The target is an HU family DNA-binding protein from a gammaproteobacterium. Its site combines a helical surface with an exposed strand, and an 86-residue minibinder meets these with its second helix and first strand.

Target sequence: MQKRDLVEHVRHEAGLTRKEAKSAVDAVLSGITQALTDGDSVVLTGFGSLSARHRAAYTARHPRTGEPVAVPARKHVVFKAGKLLNESVNG

Starting binder: SRKIRVDLAEKDGKHTLTVTVTKEEDGKEKELFTVTVTVTKDGVVIEGTPSARSLVERLKREAKKYSNPYVILAILLGMILRAASN

This is the structural model for those sequences.
């Protein structure tokens, strides 16, 4: 499922125009993205939670030469599914 | 860091979106603000704790641009999430 398929699903299920459905989907995704970028977590009751974890910078070794390679600090997003979502997936 | 809890409920044509923003300080979870958006056939009611007063006014202005309850809730949720992250 791509974003455009989600927009079509929302359009159909909520009885919206395509423009309205796209605006709604974009607004939610943009809001979640901003919260995570700022280091905050988002809990969607009945669905799951999203957070960003910080990984510190470190030095690795090049797999062929063994020379030191600087790996910068970065964040990565973690999703934790809620109970209802996990139950739904398992039927 | 902040925790943003989003609760959406629907009953008898009434849609209620509640967003609660908290922050952990000294091992305790402290509420920063809460915003509630209620959409019914009679209109849209937007309420918040005193600390969210300016956000609530912005949400009221934006809500007037739409009539569909799902569009209103999605747009306002996006605005609240962006405001809560700062």
């Amino acid at each position: 499922m791509q974003k455009r398929d989600l927009v079509e699903h929302v359009r159909h299920e909520a009885g919206l125009t395509r423009k309205e459905a796209k605006s709604a989907v974009d607004a939610v995704l943009s809001g979640i993205t901003q919260a995570l970028t700022d280091g905050d977590s988002v809990v969607l009751t009945g669905f799951g939670s999203l957070s960003a974890r910080h990984r510190a910078a470190y030095t690795a070794r090049h797999p062929r030469t063994g020379e030191p390679v600087a790996v910068p600090a970065r964040k990565h997003v973690v999703f934790k599914a809620g109970k209802l979502l996990n139950e739904s997936v398992n039927g | 860091s902040r925790k943003i809890r989003v609760d959406l409920a629907e009953k008898d044509g009434k849609h209620t979106l509640t967003v609660t923003v908290t922050k952990e300080e000294d091992g305790k979870e402290k509420e920063l603000f809460t915003v509630t958006v209620t959409v019914t056939k009679d209109g849209v009611v937007i309420e918040g704790t005193p600390s969210a007063r300016s956000l609530v006014e912005r949400l009221k202005r934006e809500a007037k641009k739409y009539s569909n309850p799902y569009v209103i809730l999605a747009i306002l949720l996006g605005m609240i999430l962006r405001a809560a992250s700062n």

All structures and outcomes here are computed, with no experiments behind them. Each trial alters the binder and is compared with the parent sequence, the best design up to that point.

## Trial 1: Ser85

Q: Should I worry about leucine in place of Ser85?

A: Yes, predicted binding is far worse. Near the helix's end, Ser85 rests against the target's Gln34, Ala35 and Asp38, hydrogen bonding to the last. The leucine variant finds no reliable pose, perhaps because a bulky, greasy group fits this partly polar spot poorly.

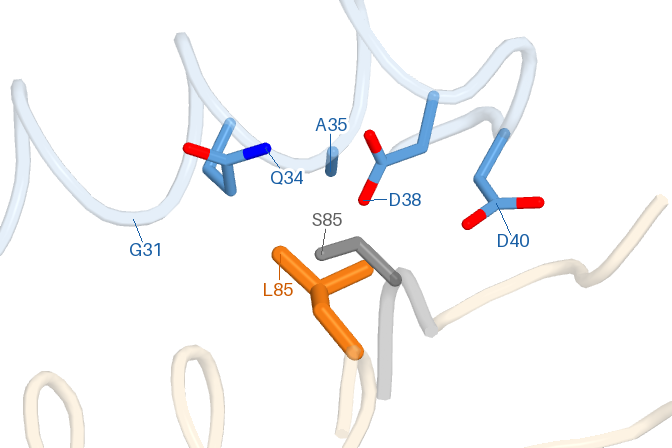
Leucine in place of Ser85 near target Gln34, Ala35 and Asp38, with the old side chain gray, the new one orange and target residues blue. Throughout, dashed lines are the polar contacts of just the one model drawn; the text counts only contacts that most of the models share.

## Trial 2: Leu81

Q: Does aspartate in place of Leu81 weaken or strengthen the grip?

A: It weakens the predicted grip. Leu81 lies against the target's Gly31 and Ile32, and with aspartate the binder's placement becomes uncertain. Burying a charge on this nonpolar patch is probably costly.

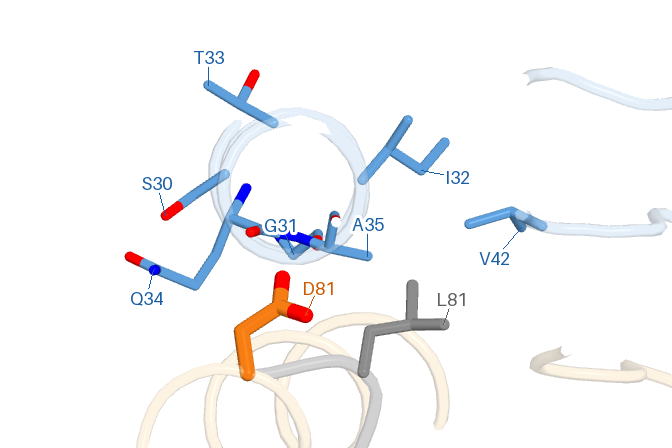
Aspartate in place of Leu81, overlaid on the parent's pose, near target Gly31 and Ile32.

## Trial 3: Ile75

Q: How does leucine in place of Ile75 affect the favourability of binding?

A: It is about unchanged in the prediction. Both isomers touch the target's Ser23. Further along the helix, Leu81 loses target Ile32 and Arg82 loses its hydrogen bond to target Ser30, without evident cost.

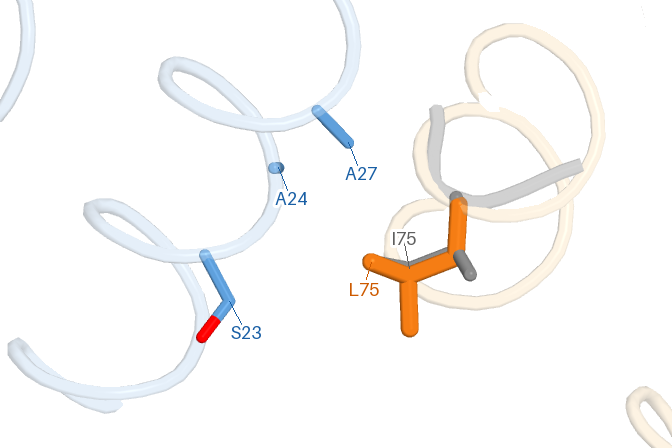
Leucine in place of Ile75, with target Ser23, Ala24 and Ala27.

## Trial 4: Lys3 and Ile75

Q: Does glutamate in place of Lys3, with valine in place of Ile75, outperform the parent sequence?

A: No, predicted performance is on par. On the strand, glutamate leans on the target's Val43 as lysine does, despite the reversed charge. The shorter valine loses steady contact with the target, while the binder's Arg5 gains Val43.

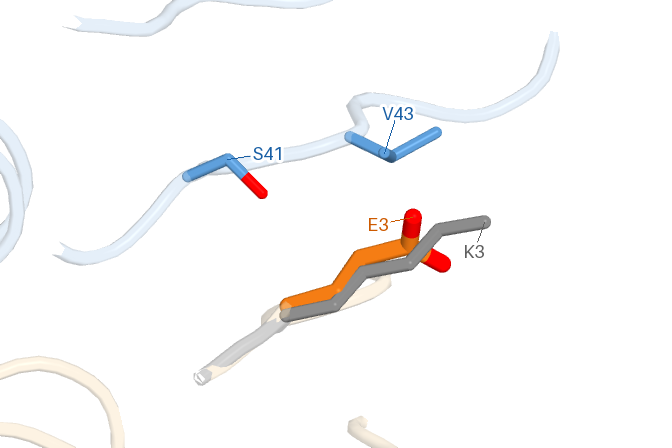
Glutamate in place of Lys3, with target Ser41 and Val43.

## Trial 5: Leu81

Q: Is isoleucine in place of Leu81 worth synthesizing for tighter binding?

A: Probably not, as predicted binding hardly moves. Isoleucine still covers the target's Gly31 and Ile32, suggesting that either branching pattern suits a hydrophobic residue of this size.

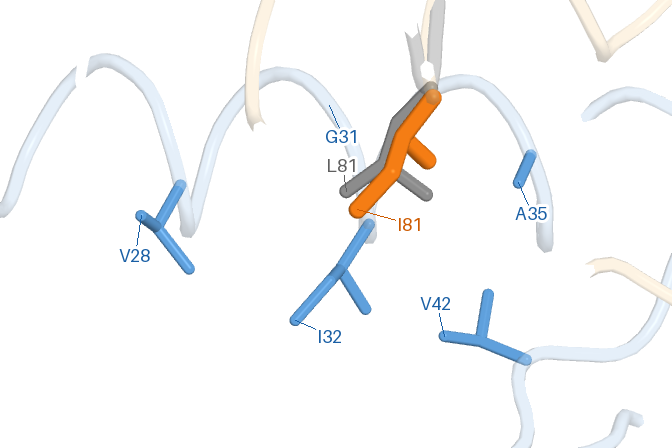
Isoleucine in place of Leu81, with target Val28, Gly31 and Ile32.

## Trial 6: Arg2 and Ile4

Q: Should I worry about lysine in place of Arg2, together with leucine in place of Ile4?

A: No, binding is predicted to improve, and this becomes the parent sequence. Both positions keep their backbone pairing with the target's strand. Lys2 adds a salt bridge to target Asp40, and Leu4 adds packing against the same residue. The binder's Ser85 also moves its hydrogen bond from target Asp38 to the backbone of Ala35. This trial alone cannot divide the credit.

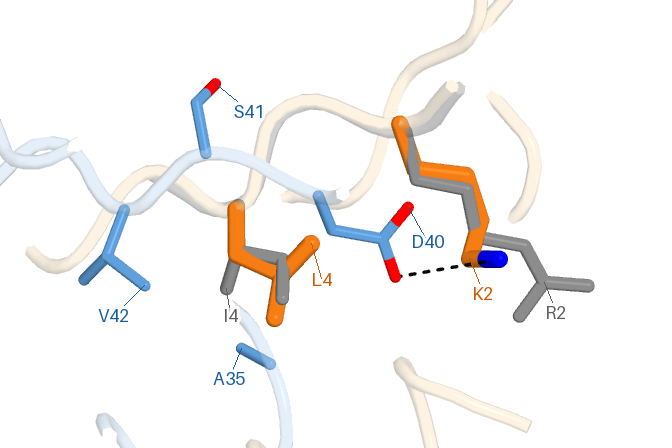
Lysine in place of Arg2 and leucine in place of Ile4, with target Asp40, Ser41 and Val42.

## Trial 7: Ala74

Q: Does glycine in place of Ala74 loosen or tighten the hold?

A: It loosens the predicted hold. Alanine's methyl group sits on the target's Ala24, whereas glycine only grazes Ala24, Ala27 and Val28. It probably leaves a gap and may also destabilize the helix.

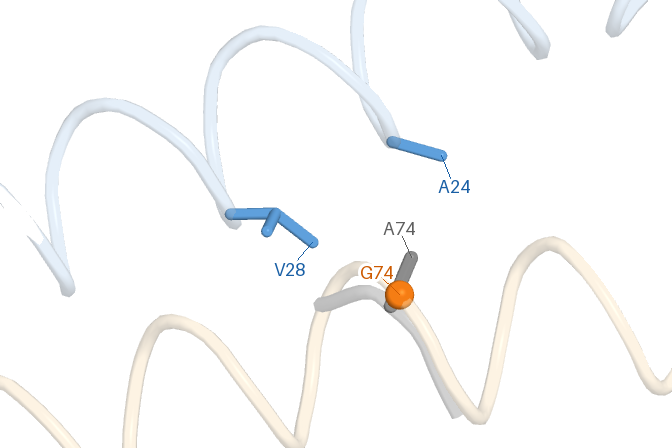
Glycine in place of Ala74, with target Ala24 and Val28.

## Trial 8: Ile75

Q: What does methionine in place of Ile75 do to the favourability of binding?

A: Predicted favourability goes up, and Met75 joins the parent sequence. Methionine keeps the contact with the target's Ser23 and extends to Ala27. Its long, flexible chain seems to reach surface that the branched isoleucine, leucine and valine miss.

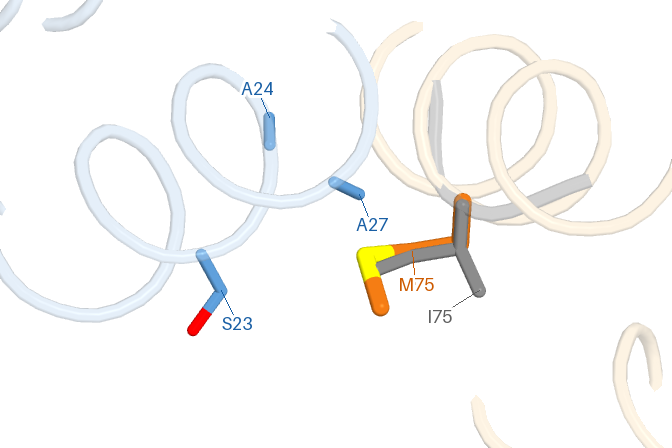
Methionine in place of Ile75, with target Ser23, Ala24 and Ala27.

## Trial 9: Val71

Q: Is it fair to say that leucine in place of Val71 beats the parent sequence?

A: Yes, it is predicted to bind better and is carried forward. Valine touches the target's Leu16 and Glu20, while leucine keeps only Glu20. However, the binder's Asn68, in the nearby loop, gains a hydrogen bond to the backbone of target Ala14. The larger side chain may help seat this end of the helix.

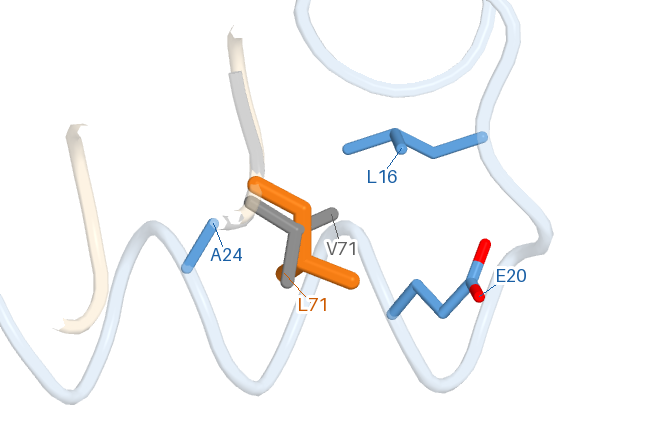
Leucine in place of Val71, with target Leu16, Glu20 and Ala24.

## Trial 10: Lys2

Q: If I want tighter binding, is arginine in place of Lys2 worth making?

A: Probably not, since predicted binding is similar. Restoring arginine removes the salt bridge to the target's Asp40 but preserves the packing and backbone bonds. That suggests Leu4 contributed more than Lys2 to their joint gain.

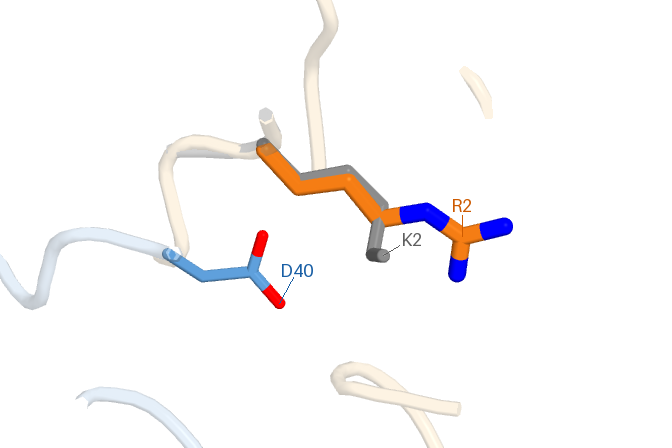
Arginine in place of Lys2, with target Asp40.

## Trial 11: Arg5

Q: Is valine in place of Arg5 cause for concern?

A: No, it seems to leave predicted binding alone. Valine, which suits strands, touches the target's Val43 just as arginine does. The binder's Asp7 loses its hydrogen bond to target Thr45 without an apparent penalty.

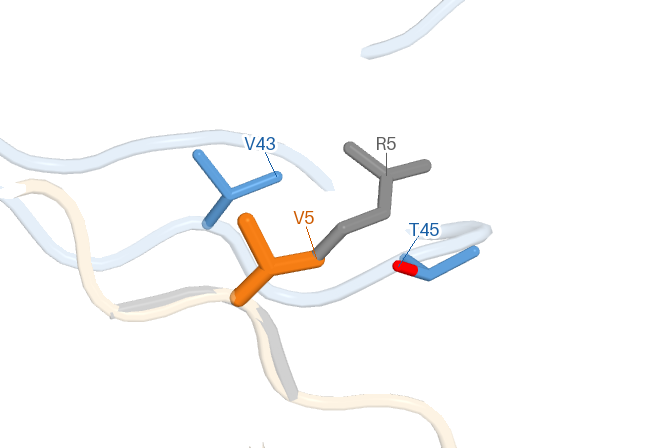
Valine in place of Arg5, with target Val43 and Thr45.

## Trial 12: Gly78

Q: Does histidine in place of Gly78 weaken or strengthen the grip?

A: Neither, the modelled grip is essentially unchanged. Glycine only brushes the target's Ala27 and Gly31, while histidine settles against Ala27 and Ser30. The binder's Met75 loses target Ser23, so gain and loss may cancel.

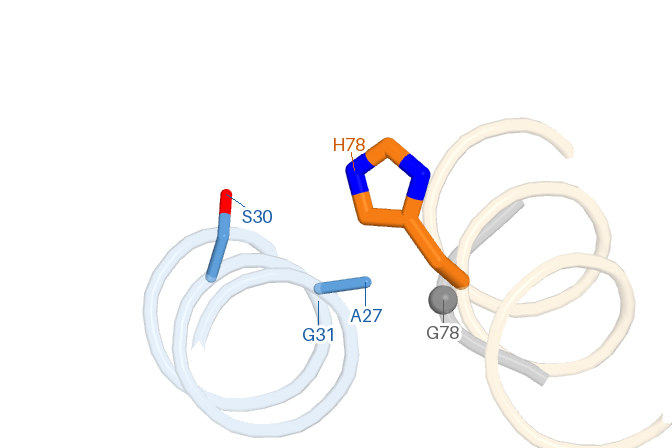
Histidine in place of Gly78, with target Ala27, Ser30 and Gly31.

## Trial 13: Lys3 and Leu81

Q: How does binding respond to arginine in place of Lys3, with valine in place of Leu81?

A: It becomes far less favourable in the prediction. Arginine keeps the contact with the target's Val43, but valine retains only Gly31, falling short of Ile32. An underfilled hydrophobic patch is a plausible cause, though neither substitution is tested alone.

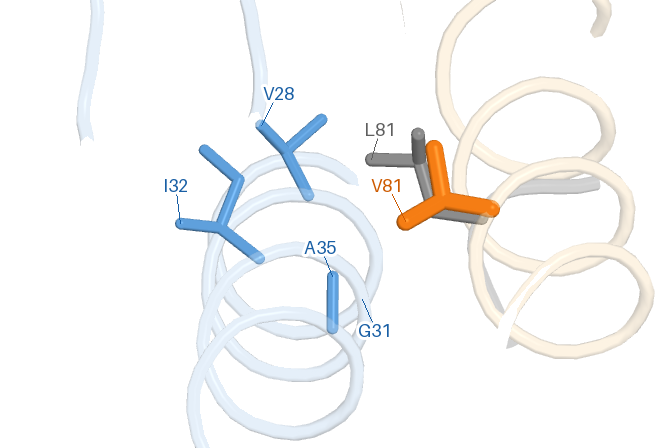
Valine in place of Leu81, with target Val28, Gly31 and Ile32.

## Trial 14: Lys2 and Asn68

Q: Does valine in place of Lys2, with aspartate in place of Asn68, outperform the parent sequence?

A: No, it is predicted to bind far worse. Valine keeps the backbone bonds but cannot form a salt bridge to the target's Asp40. Aspartate still touches target Leu16 but loses the hydrogen bond to Ala14, probably because it lacks asparagine's amide donor. Losing that salt bridge was harmless in trial 10, which points toward Asp68 without isolating it.

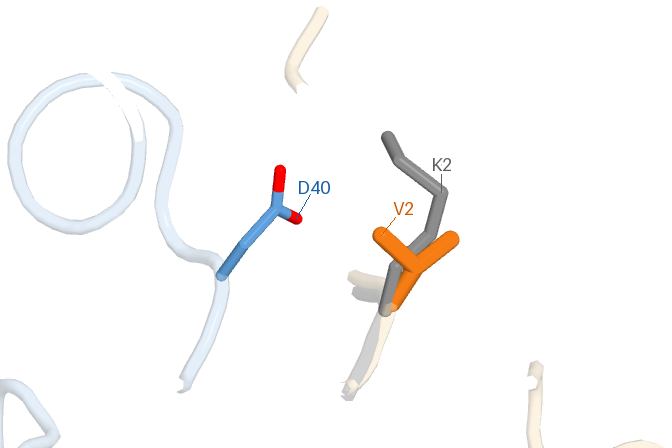
Valine in place of Lys2, with target Asp40.

## Trial 15: Ala74

Q: Is lysine in place of Ala74 worth synthesizing for a tighter binder?

A: No, it is expected to bind far worse. Lysine still touches the target's Ala24, but the binder's Asn68 loses its bond to target Ala14, and Leu81 loses target Ile32. A long, charged side chain in this snug spot may push the helix out of position.

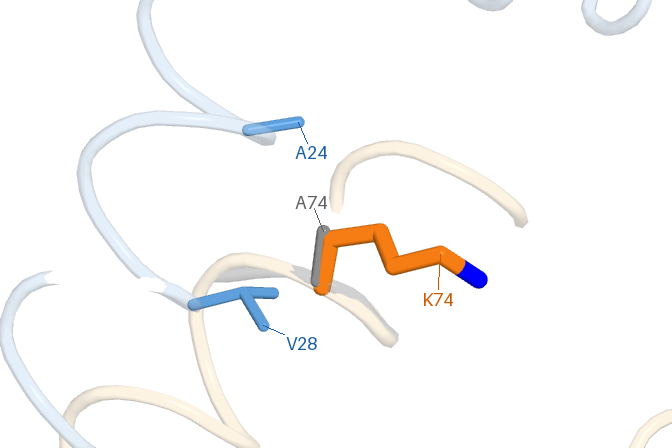
Lysine in place of Ala74, with target Ala24 and Val28.

## Trial 16: Leu4

Q: Should lysine in place of Leu4 worry me?

A: No, predicted binding stays about level. Lys4 keeps the backbone pairing and trades leucine's packing on the target's Asp40 for a salt bridge, while the binder's Lys2 loses its own. Either way of engaging Asp40 seems to serve.

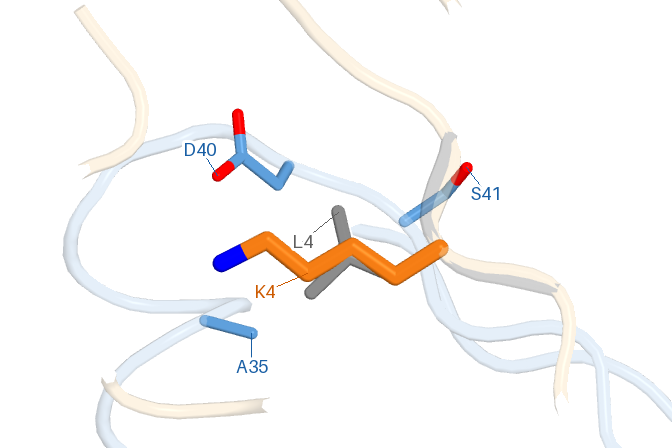
Lysine in place of Leu4, with target Ala35, Asp40 and Ser41.

## Trial 17: Leu71

Q: Does alanine in place of Leu71 loosen or tighten the hold?

A: It loosens the predicted hold. Alanine gives up the packing against the target's Glu20 and only skims Leu16. Together with the valine comparison, this suggests that the position needs leucine's reach.

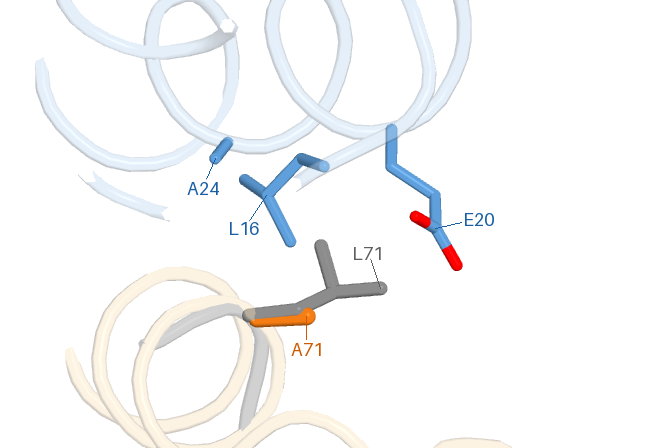
Alanine in place of Leu71, with target Leu16, Glu20 and Ala24.

## What the target wants

The best design carries Lys2, Leu4, Leu71 and Met75. It has a confidently modelled interface and is predicted to bind far better than the starting binder.

Final binder: SKKLRVDLAEKDGKHTLTVTVTKEEDGKEKELFTVTVTVTKDGVVIEGTPSARSLVERLKREAKKYSNPYLILAMLLGMILRAASN

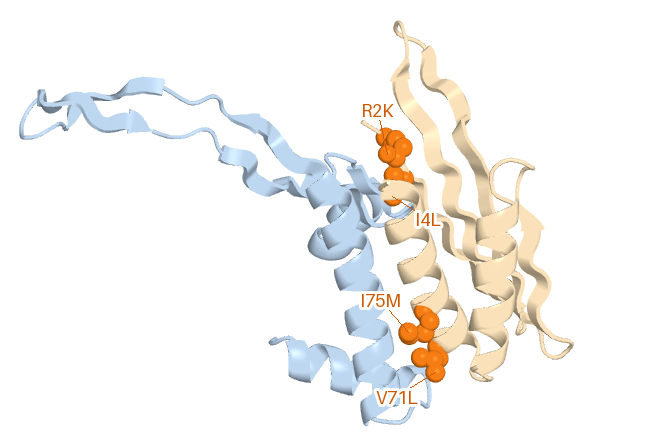
The final complex, with the target pale blue, the binder pale orange and side chains that differ from the start as orange spheres.

The predictions favor a binder strand whose positions 2, 4 and 6 pair through the backbone with the target's Ser41, Val43 and Thr45. Leucine or lysine at 4 engages target Asp40, lysine or arginine serves at 2, and positions 3 and 5 appear tolerant.

On the binder's helix, they favor closely sized nonpolar side chains: leucine at 71 against target Glu20, alanine at 74 against Ala24, methionine at 75 across Ser23 and Ala27, and leucine or isoleucine at 81 over Gly31 and Ile32. Serine at 85 and asparagine at loop position 68 look worth keeping.

The predictions argue against glycine or lysine at 74, alanine at 71, aspartate at 81 and leucine at 85. Valine at 81 and aspartate at 68 are also suspect, although each is seen only alongside another substitution.